Scientist: The target is a Fido domain-containing protein from Actinomycetes, possibly just one domain of it, and the binder is a nanobody.

Target sequence: MIWTPEIIDIFRTYAAIYPEHPEVRDTGLLQSSVDRPRTTLFGTEQYPSIHDKAASILDSFCRNYSLVDGNKRCAWIAVELIYFRNLGAIWVAGDVAAYDLVIRASDSHLDVSDIAHDLRAGFSQTQS

Starting nanobody: QVQLVESGGGLVQAGGSLRLSCAASGYTDGIYVMGWYRQAPGKERELVAGILVPSGDTYYADSVKGRFTISRDNAKNTVYLQMNSLKPEDTAVYYCAADLRSYGNEKYWGQGTQVTVSS

A model of the two together, with the target as the first chain:
Amino acid sequence: MIWTPEIIDIFRTYAAIYPEHPEVRDTGLLQSSVDRPRTTLFGTEQYPSIHDKAASILDSFCRNYSLVDGNKRCAWIAVELIYFRNLGAIWVAGDVAAYDLVIRASDSHLDVSDIAHDLRAGFSQTQS
Amino acid sequence: QVQLVESGGGLVQAGGSLRLSCAASGYTDGIYVMGWYRQAPGKERELVAGILVPSGDTYYADSVKGRFTISRDNAKNTVYLQMNSLKPEDTAVYYCAADLRSYGNEKYWGQGTQVTVSS
């Protein structure tokens, strides 16, 4: 079973990293973003791999603006939690590549499969 | 920069226990992940256990689940690896590692400590 975060996992981690707290703009969109990795259609998972699940939550957070501020930060935290908890993997492609991916996802240049491909390429257990 | 100092390695008989320690010093407030890797002769270095500092979440390789426990001293930048029920295949050099958040090239390594498990 692939683990994916709940809202509390994301907000707890956010609070440990940043001095401010996320303000919720739309509770329904926030819950929808967090639930997306677990979406099934006729009993079939729509995001079956770790990469697909991480891409789906990144896409939803970046597009839904469920928070007043910190949507991109929460999106990236959610991705980091998924890769670490399931694979012990962290992002190794550098902060410029991470920022670029989040911006491209936010402006709708990438679909979920494109995001998943780029996430897979940038996360690793390997040493640098 | 970050400096990592390991201790606690040694020779132990199969079924025995060891506790590894890793103390981080220097510019430690950016550390995002701390963990233990191992490299056996003729094998690639593999992640054994890790801890995500902000959340406290842990990760274990399947080969060590239920036998090894990683923990972190909240007041110090020190992580421990409690290794129980040791097997000869656990024989390796164990390395402490620390990663800064989101910056690929800022992984720091200790010098390694030898763990040898005799049959």

Where is the site?

Colleague: It spans target helices bearing I17, E80, F84 and R85, the loop through G88 and I90, and the tail around Q127. Numbering is sequential along each chain, without an antibody scheme. All structures and outcomes here are computed rather than measured, and changes in binding reflect how a structure prediction rates each variant's interface.

Scientist: The first trial is D29S/P54G/N105G/K107R. How does it fare?

Colleague: It ranks far worse than the start, which remains the incumbent, our best design so far. There, the binder's CDR2 residue P54 rests on target I17 and CDR3's K107 on Q127, while N105 grazes S128 and D29 has no steady partner. The variant cannot be placed confidently, so no substitution can be singled out.

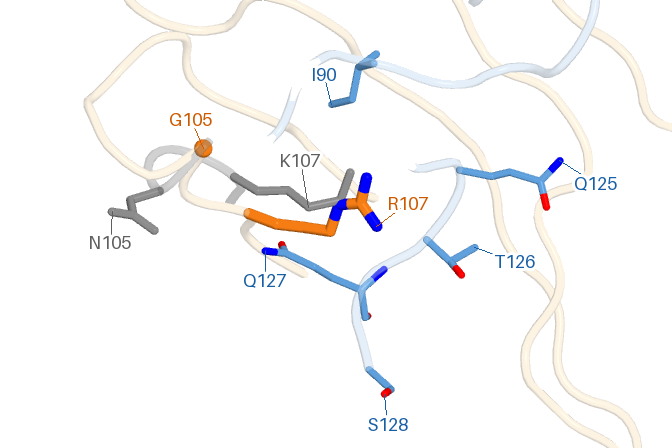
K107R and N105G near target T126, Q127 and S128, with old side chains gray, new ones orange and target residues blue. Throughout, dashed lines are the polar contacts of just the one model drawn; the text follows the consensus of the predictions, so the two can differ.

Scientist: What about S55E/Y59V, both in CDR2?

Colleague: The calculation strongly disfavors it and finds no reliable pose. The binder's Y59 lies across target F84, N86, L87 and G88, a span valine probably cannot cover. Glutamate also adds bulk and charge where S55 brushes target R12, T13 and L81.

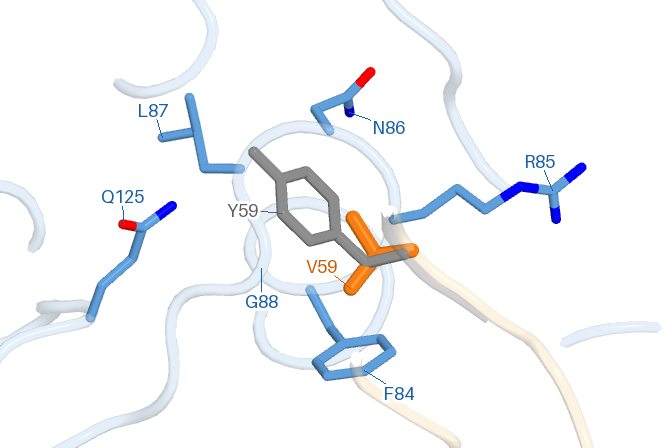
Y59V overlaid on the incumbent's pose, beside target F84, N86, L87 and G88.

Scientist: And P54A/N105G?

Colleague: That also ranks far worse, with an uncertain placement. Replacing the proline against target I17 and putting glycine in CDR3 could loosen both loops, but the contacts don't establish a cause.

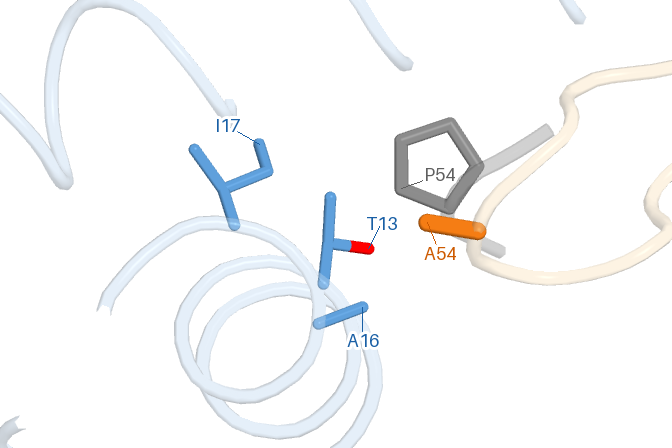
P54A overlaid on the incumbent's pose, near target T13, A16 and I17.

Scientist: How does S102P/G104A do in CDR3?

Colleague: It is heavily disfavored, and no dependable complex emerges. The binder's S102 only skims target G94 and D95, and G104 skims W91 and V92. Both substitutions restrict the backbone, so I suspect loop shape matters more than those contacts.

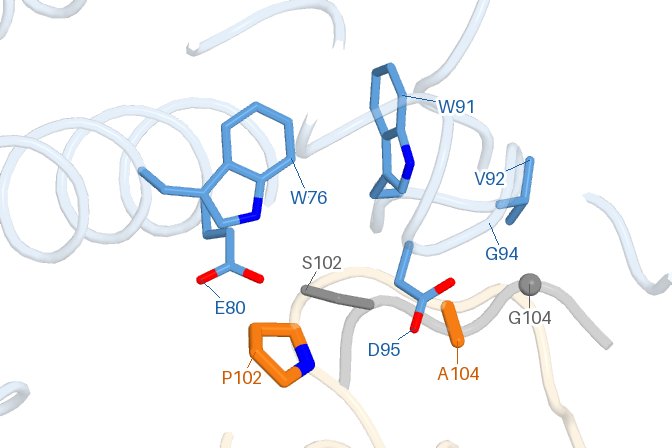
S102P and G104A overlaid on the incumbent's pose, near target W91, V92, G94 and D95.

Scientist: Next is I51M/L52Q/Y59I/K107L.

Colleague: It ranks much worse, without a trustworthy pose. The binder's L52 and Y59 both press on target F84, which I51 just reaches. Making one polar and shrinking another plausibly spoils that hydrophobic cluster, though the lysine against target Q127 goes too.

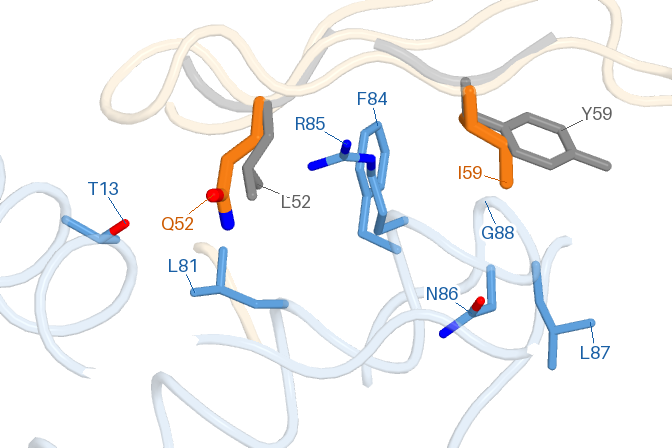
Y59I and L52Q overlaid on the incumbent's pose, around target L81, F84 and L87.

Scientist: What happens with Y32E/S55K?

Colleague: The calculation strongly disfavors the pair, and the pose is unresolved. In CDR1, Y32 packs against and hydrogen-bonds to target E80, which a glutamate would tend to repel. Lysine at binder position 55 could likewise be repelled by target R12.

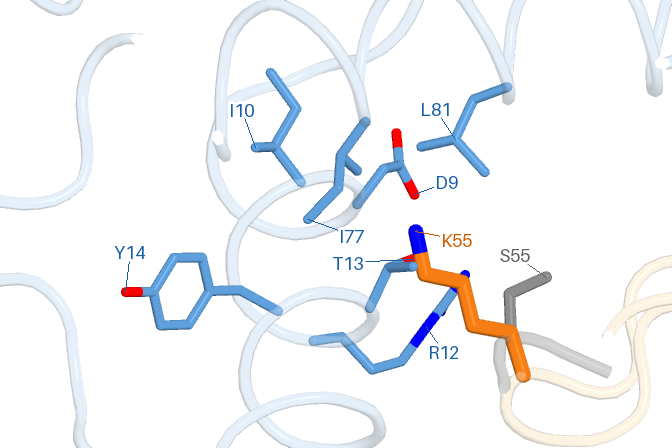
S55K overlaid on the incumbent's pose, near target R12, T13 and L81.

Scientist: And V33I/Y59F?

Colleague: It ranks worse. The binder's I33 keeps valine's contact with target F84 and adds I90, and F59 covers the same residues as tyrosine. However, framework Y37 loses its hydrogen bond to the target's Q125 backbone, and L47 loses its packing on Q125. Either the extra bulk or the missing hydroxyl might disturb the fit along the tail.

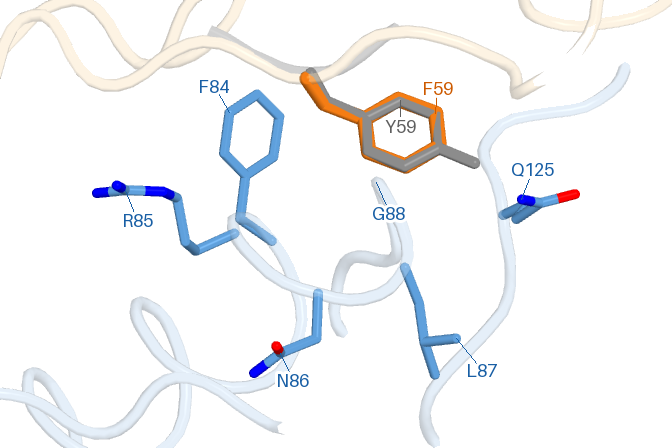
Y59F beside target F84, L87, G88 and Q125.

Scientist: What does L52T/Y103N give?

Colleague: A far worse ranking, and no convincing placement. The binder's L52 sits against target F84, and Y103 in CDR3 against D95. Smaller, more polar side chains probably bury less surface at both spots.

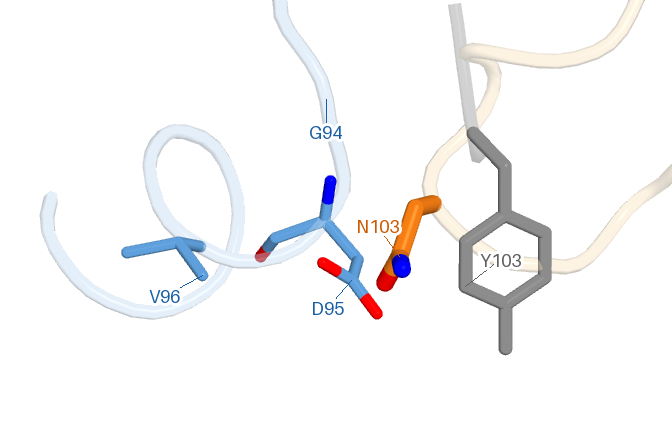
Y103N overlaid on the incumbent's pose, near target G94, D95 and V96.

Scientist: Then P54G/G104D?

Colleague: It is strongly disfavored, and the binder shifts. G54 gives up proline's packing on target I17 and merely grazes A16, while D104 finds no steady partner. The binder's Y32 trades packing on E80 for I90, and K107 picks up T126. Position 54 may need some side chain to meet I17.

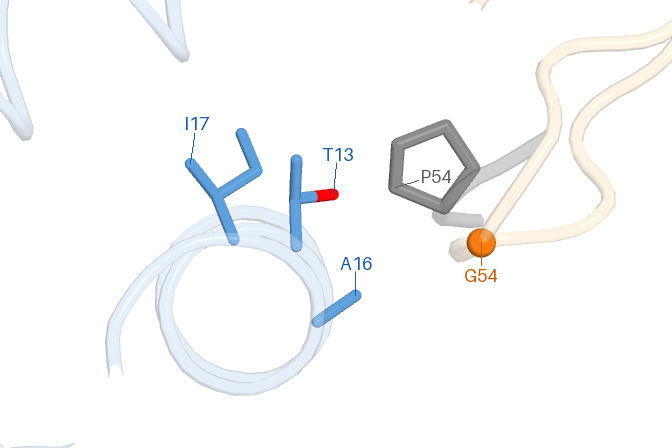
P54G near target T13, A16 and I17.

Scientist: How about Y32F/P54F?

Colleague: This ranks far worse too, with no pose to rely on. Phenylalanine at 32 lacks the hydroxyl that bonds to target E80, and at 54 it may be too large for the space beside target I17.

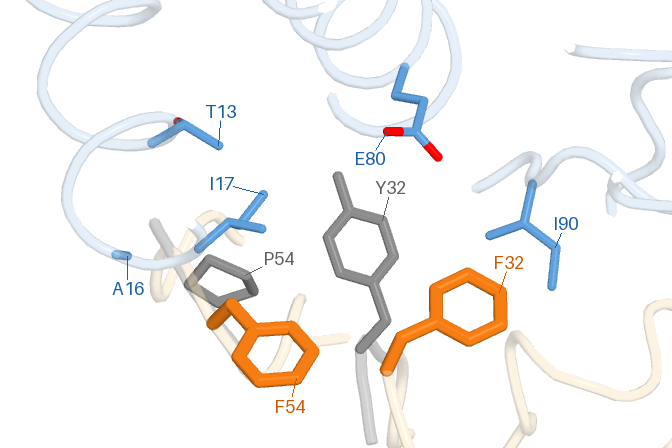
P54F and Y32F near target A16, I17, E80 and I90.

Scientist: And G50A/L52V/Y59R/S102R?

Colleague: The calculation heavily disfavors it and cannot settle on a placement. The binder's G50, L52 and Y59 all border target F84, so that hydrophobic patch is probably disrupted. With a bulky charge also replacing S102 near target D95, the cause stays open.

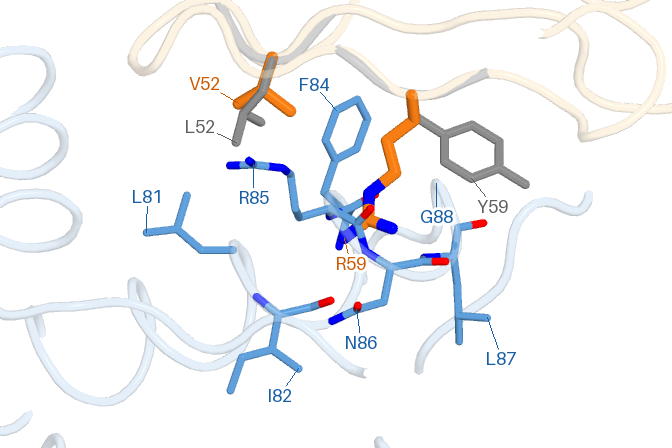
Y59R and L52V overlaid on the incumbent's pose, around target F84, R85 and L87.

Scientist: What of S55G/E106Q?

Colleague: It ranks better and becomes the incumbent. Where serine only brushed the helix, the binder's G55 makes a backbone hydrogen bond to target R12. Nearby D57 gains packing on target L81, although Y32 stops packing on E80. Glycine may let CDR2 settle closer. Position 106 in CDR3 has no steady contact before or after, but removing its charge could contribute.

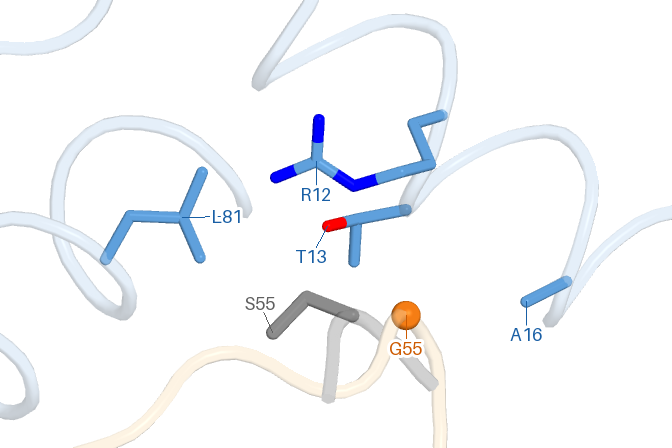
S55G near target R12, T13, A16 and L81.

Scientist: On that background, P54A/D57M?

Colleague: The calculation favors it, so both substitutions carry forward. The binder's A54 still packs on target I17. D57 had salt bridges to target R12 and R85; methionine gives those up, keeps the packing on L81 and R85, and reaches W3. Y32 gains target I90, while G55's bond to R12 drops out. A flexible hydrophobic chain seems to suit this patch, including the hydrocarbon stem of R85. P54A also appeared in a losing trial, so its effect may depend on context.

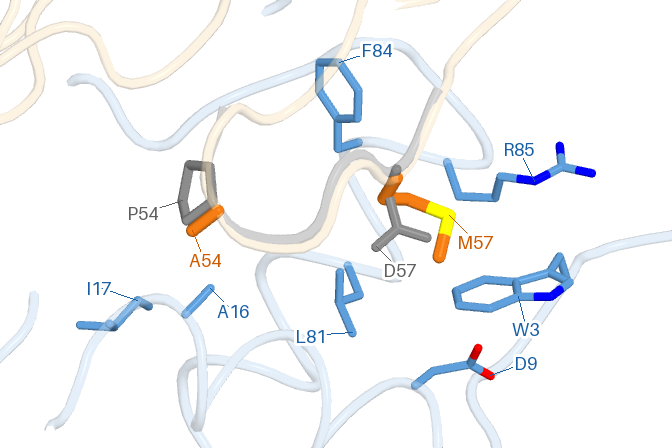
D57M and P54A near target W3, I17, L81 and R85.

Scientist: Next, D29S/G55S/M57D/D99A.

Colleague: That ranks far below the incumbent. The binder's D57 restores the R85 salt bridge but loses target W3 and L81, and S55 now packs on T13. In CDR3, A99 barely reaches the I90 that aspartate rested on, although V33 picks it up. S29, like D29, has no steady partner. The result fits a preference for hydrophobic packing at 57, without isolating it.

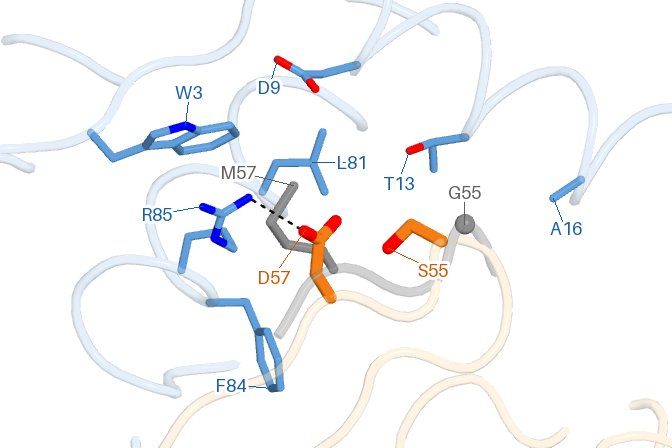
M57D and G55S near target W3, T13, L81 and R85.

Scientist: And V33I/Y59D?

Colleague: It is strongly disfavored, with no credible pose. Both binder positions pack on target F84, and a short, charged aspartate seems a poor replacement for the ring spanning F84 to G88. V33I is in both this and an earlier losing pair, so it may share the blame.

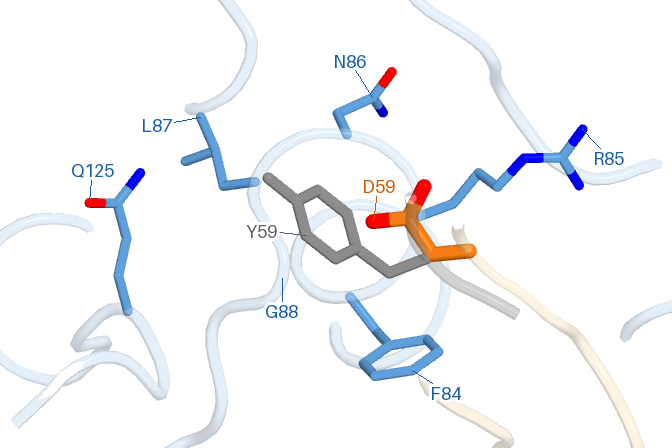
Y59D beside target F84, N86, L87 and G88.

Scientist: How does D99A/S102G/N105G/K107N fare?

Colleague: It ranks better and takes over as incumbent. The binder's G105 exchanges asparagine's packing on target V92 for a backbone-to-backbone hydrogen bond with Q127. N107 hydrogen-bonds to T126 and the Q127 backbone, where lysine made only glancing contact. A99 leaves I90 and grazes T126, and position 102 still has no steady partner. Smaller residues may let CDR3 lie along the tail, but D99A and N105G also occur in losing variants, so the credit belongs to the combination.

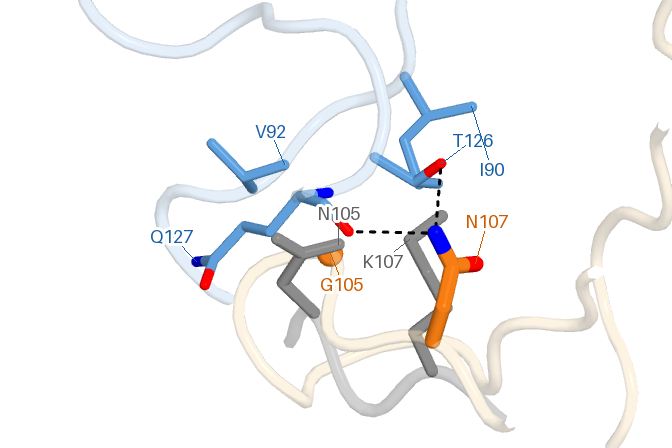
N105G and K107N near target V92, T126 and Q127.

Scientist: What about Y32F/Y59R?

Colleague: The calculation strongly disfavors it. The binder's F32 packs on target E80 and I90 but cannot make the hydrogen bond to E80. R59 swaps contact with N86 for R85, bringing like charges together. Framework Y37 loses its bond to the T126 backbone, and L47 leaves G88 and Q125. New contacts, M57 with target F84 and G102 with the W91 backbone, apparently don't compensate.

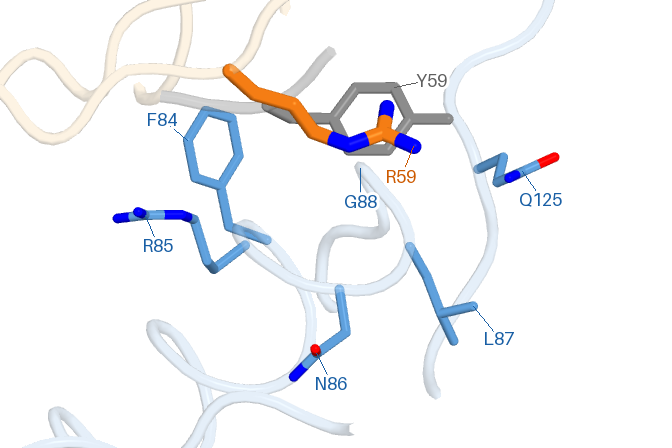
Y59R beside target F84, R85, L87 and G88.

Scientist: And M57Q/R101A?

Colleague: It ranks far worse, and the pose moves. The binder's Q57 keeps target R85 but loses W3 and L81. In CDR3, A101 touches I17 but forfeits arginine's salt bridge to E80. Y32 now only packs on E80, losing its hydrogen bond and I90, and Y37 loses the T126 backbone. L52 gains L81 and Y59 bonds to the L87 backbone, yet two likely anchors are weakened together.

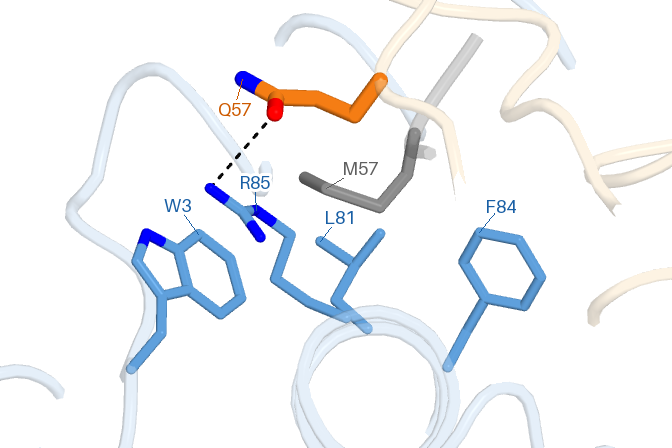
M57Q near target W3, L81, F84 and R85.

Scientist: Which design comes out best overall?

Colleague: The one carrying P54A/S55G/D57M/D99A/S102G/N105G/E106Q/K107N. It ranks far better than the start, with a confidently predicted interface. In that model, G55 again bonds to target R12, and Q106 hydrogen-bonds to Q127.

Final nanobody: QVQLVESGGGLVQAGGSLRLSCAASGYTDGIYVMGWYRQAPGKERELVAGILVAGGMTYYADSVKGRFTISRDNAKNTVYLQMNSLKPEDTAVYYCAAALRGYGGQNYWGQGTQVTVSS

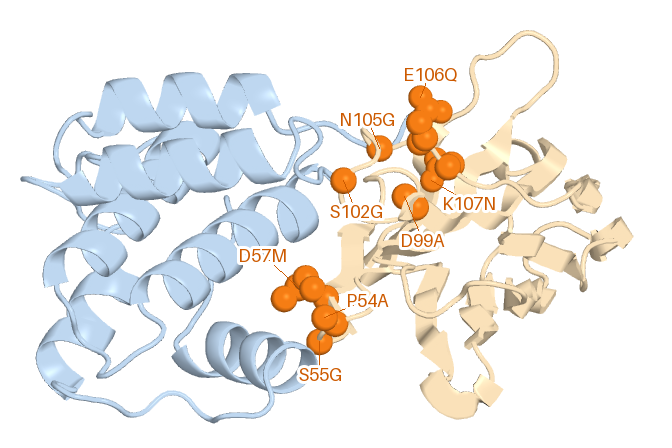
The whole final complex, with the target pale blue, the binder pale orange and side chains that differ from the start as orange spheres.

Scientist: So what does this target want from a binder?

Colleague: The predictions favor hydrophobic cover for target F84, from binder V33, L52 and Y59, and polar partners for target E80, from the Y32 hydroxyl and the R101 charge. In CDR2 they favor small residues at 54 and 55, beside target I17 and R12, and methionine at 57 against W3, L81 and R85. The target's T126 and Q127 suit hydrogen bonds from framework Y37 and from a CDR3 with glycine at 105 and neutral amides at 106 and 107.

They disfavor variants that replace either tyrosine at 32 or 59, shrink L52 or make it polar, remove R101, or put charge at 55 or a polar residue back at 57. Because every trial combines substitutions, these preferences for single positions remain inferences.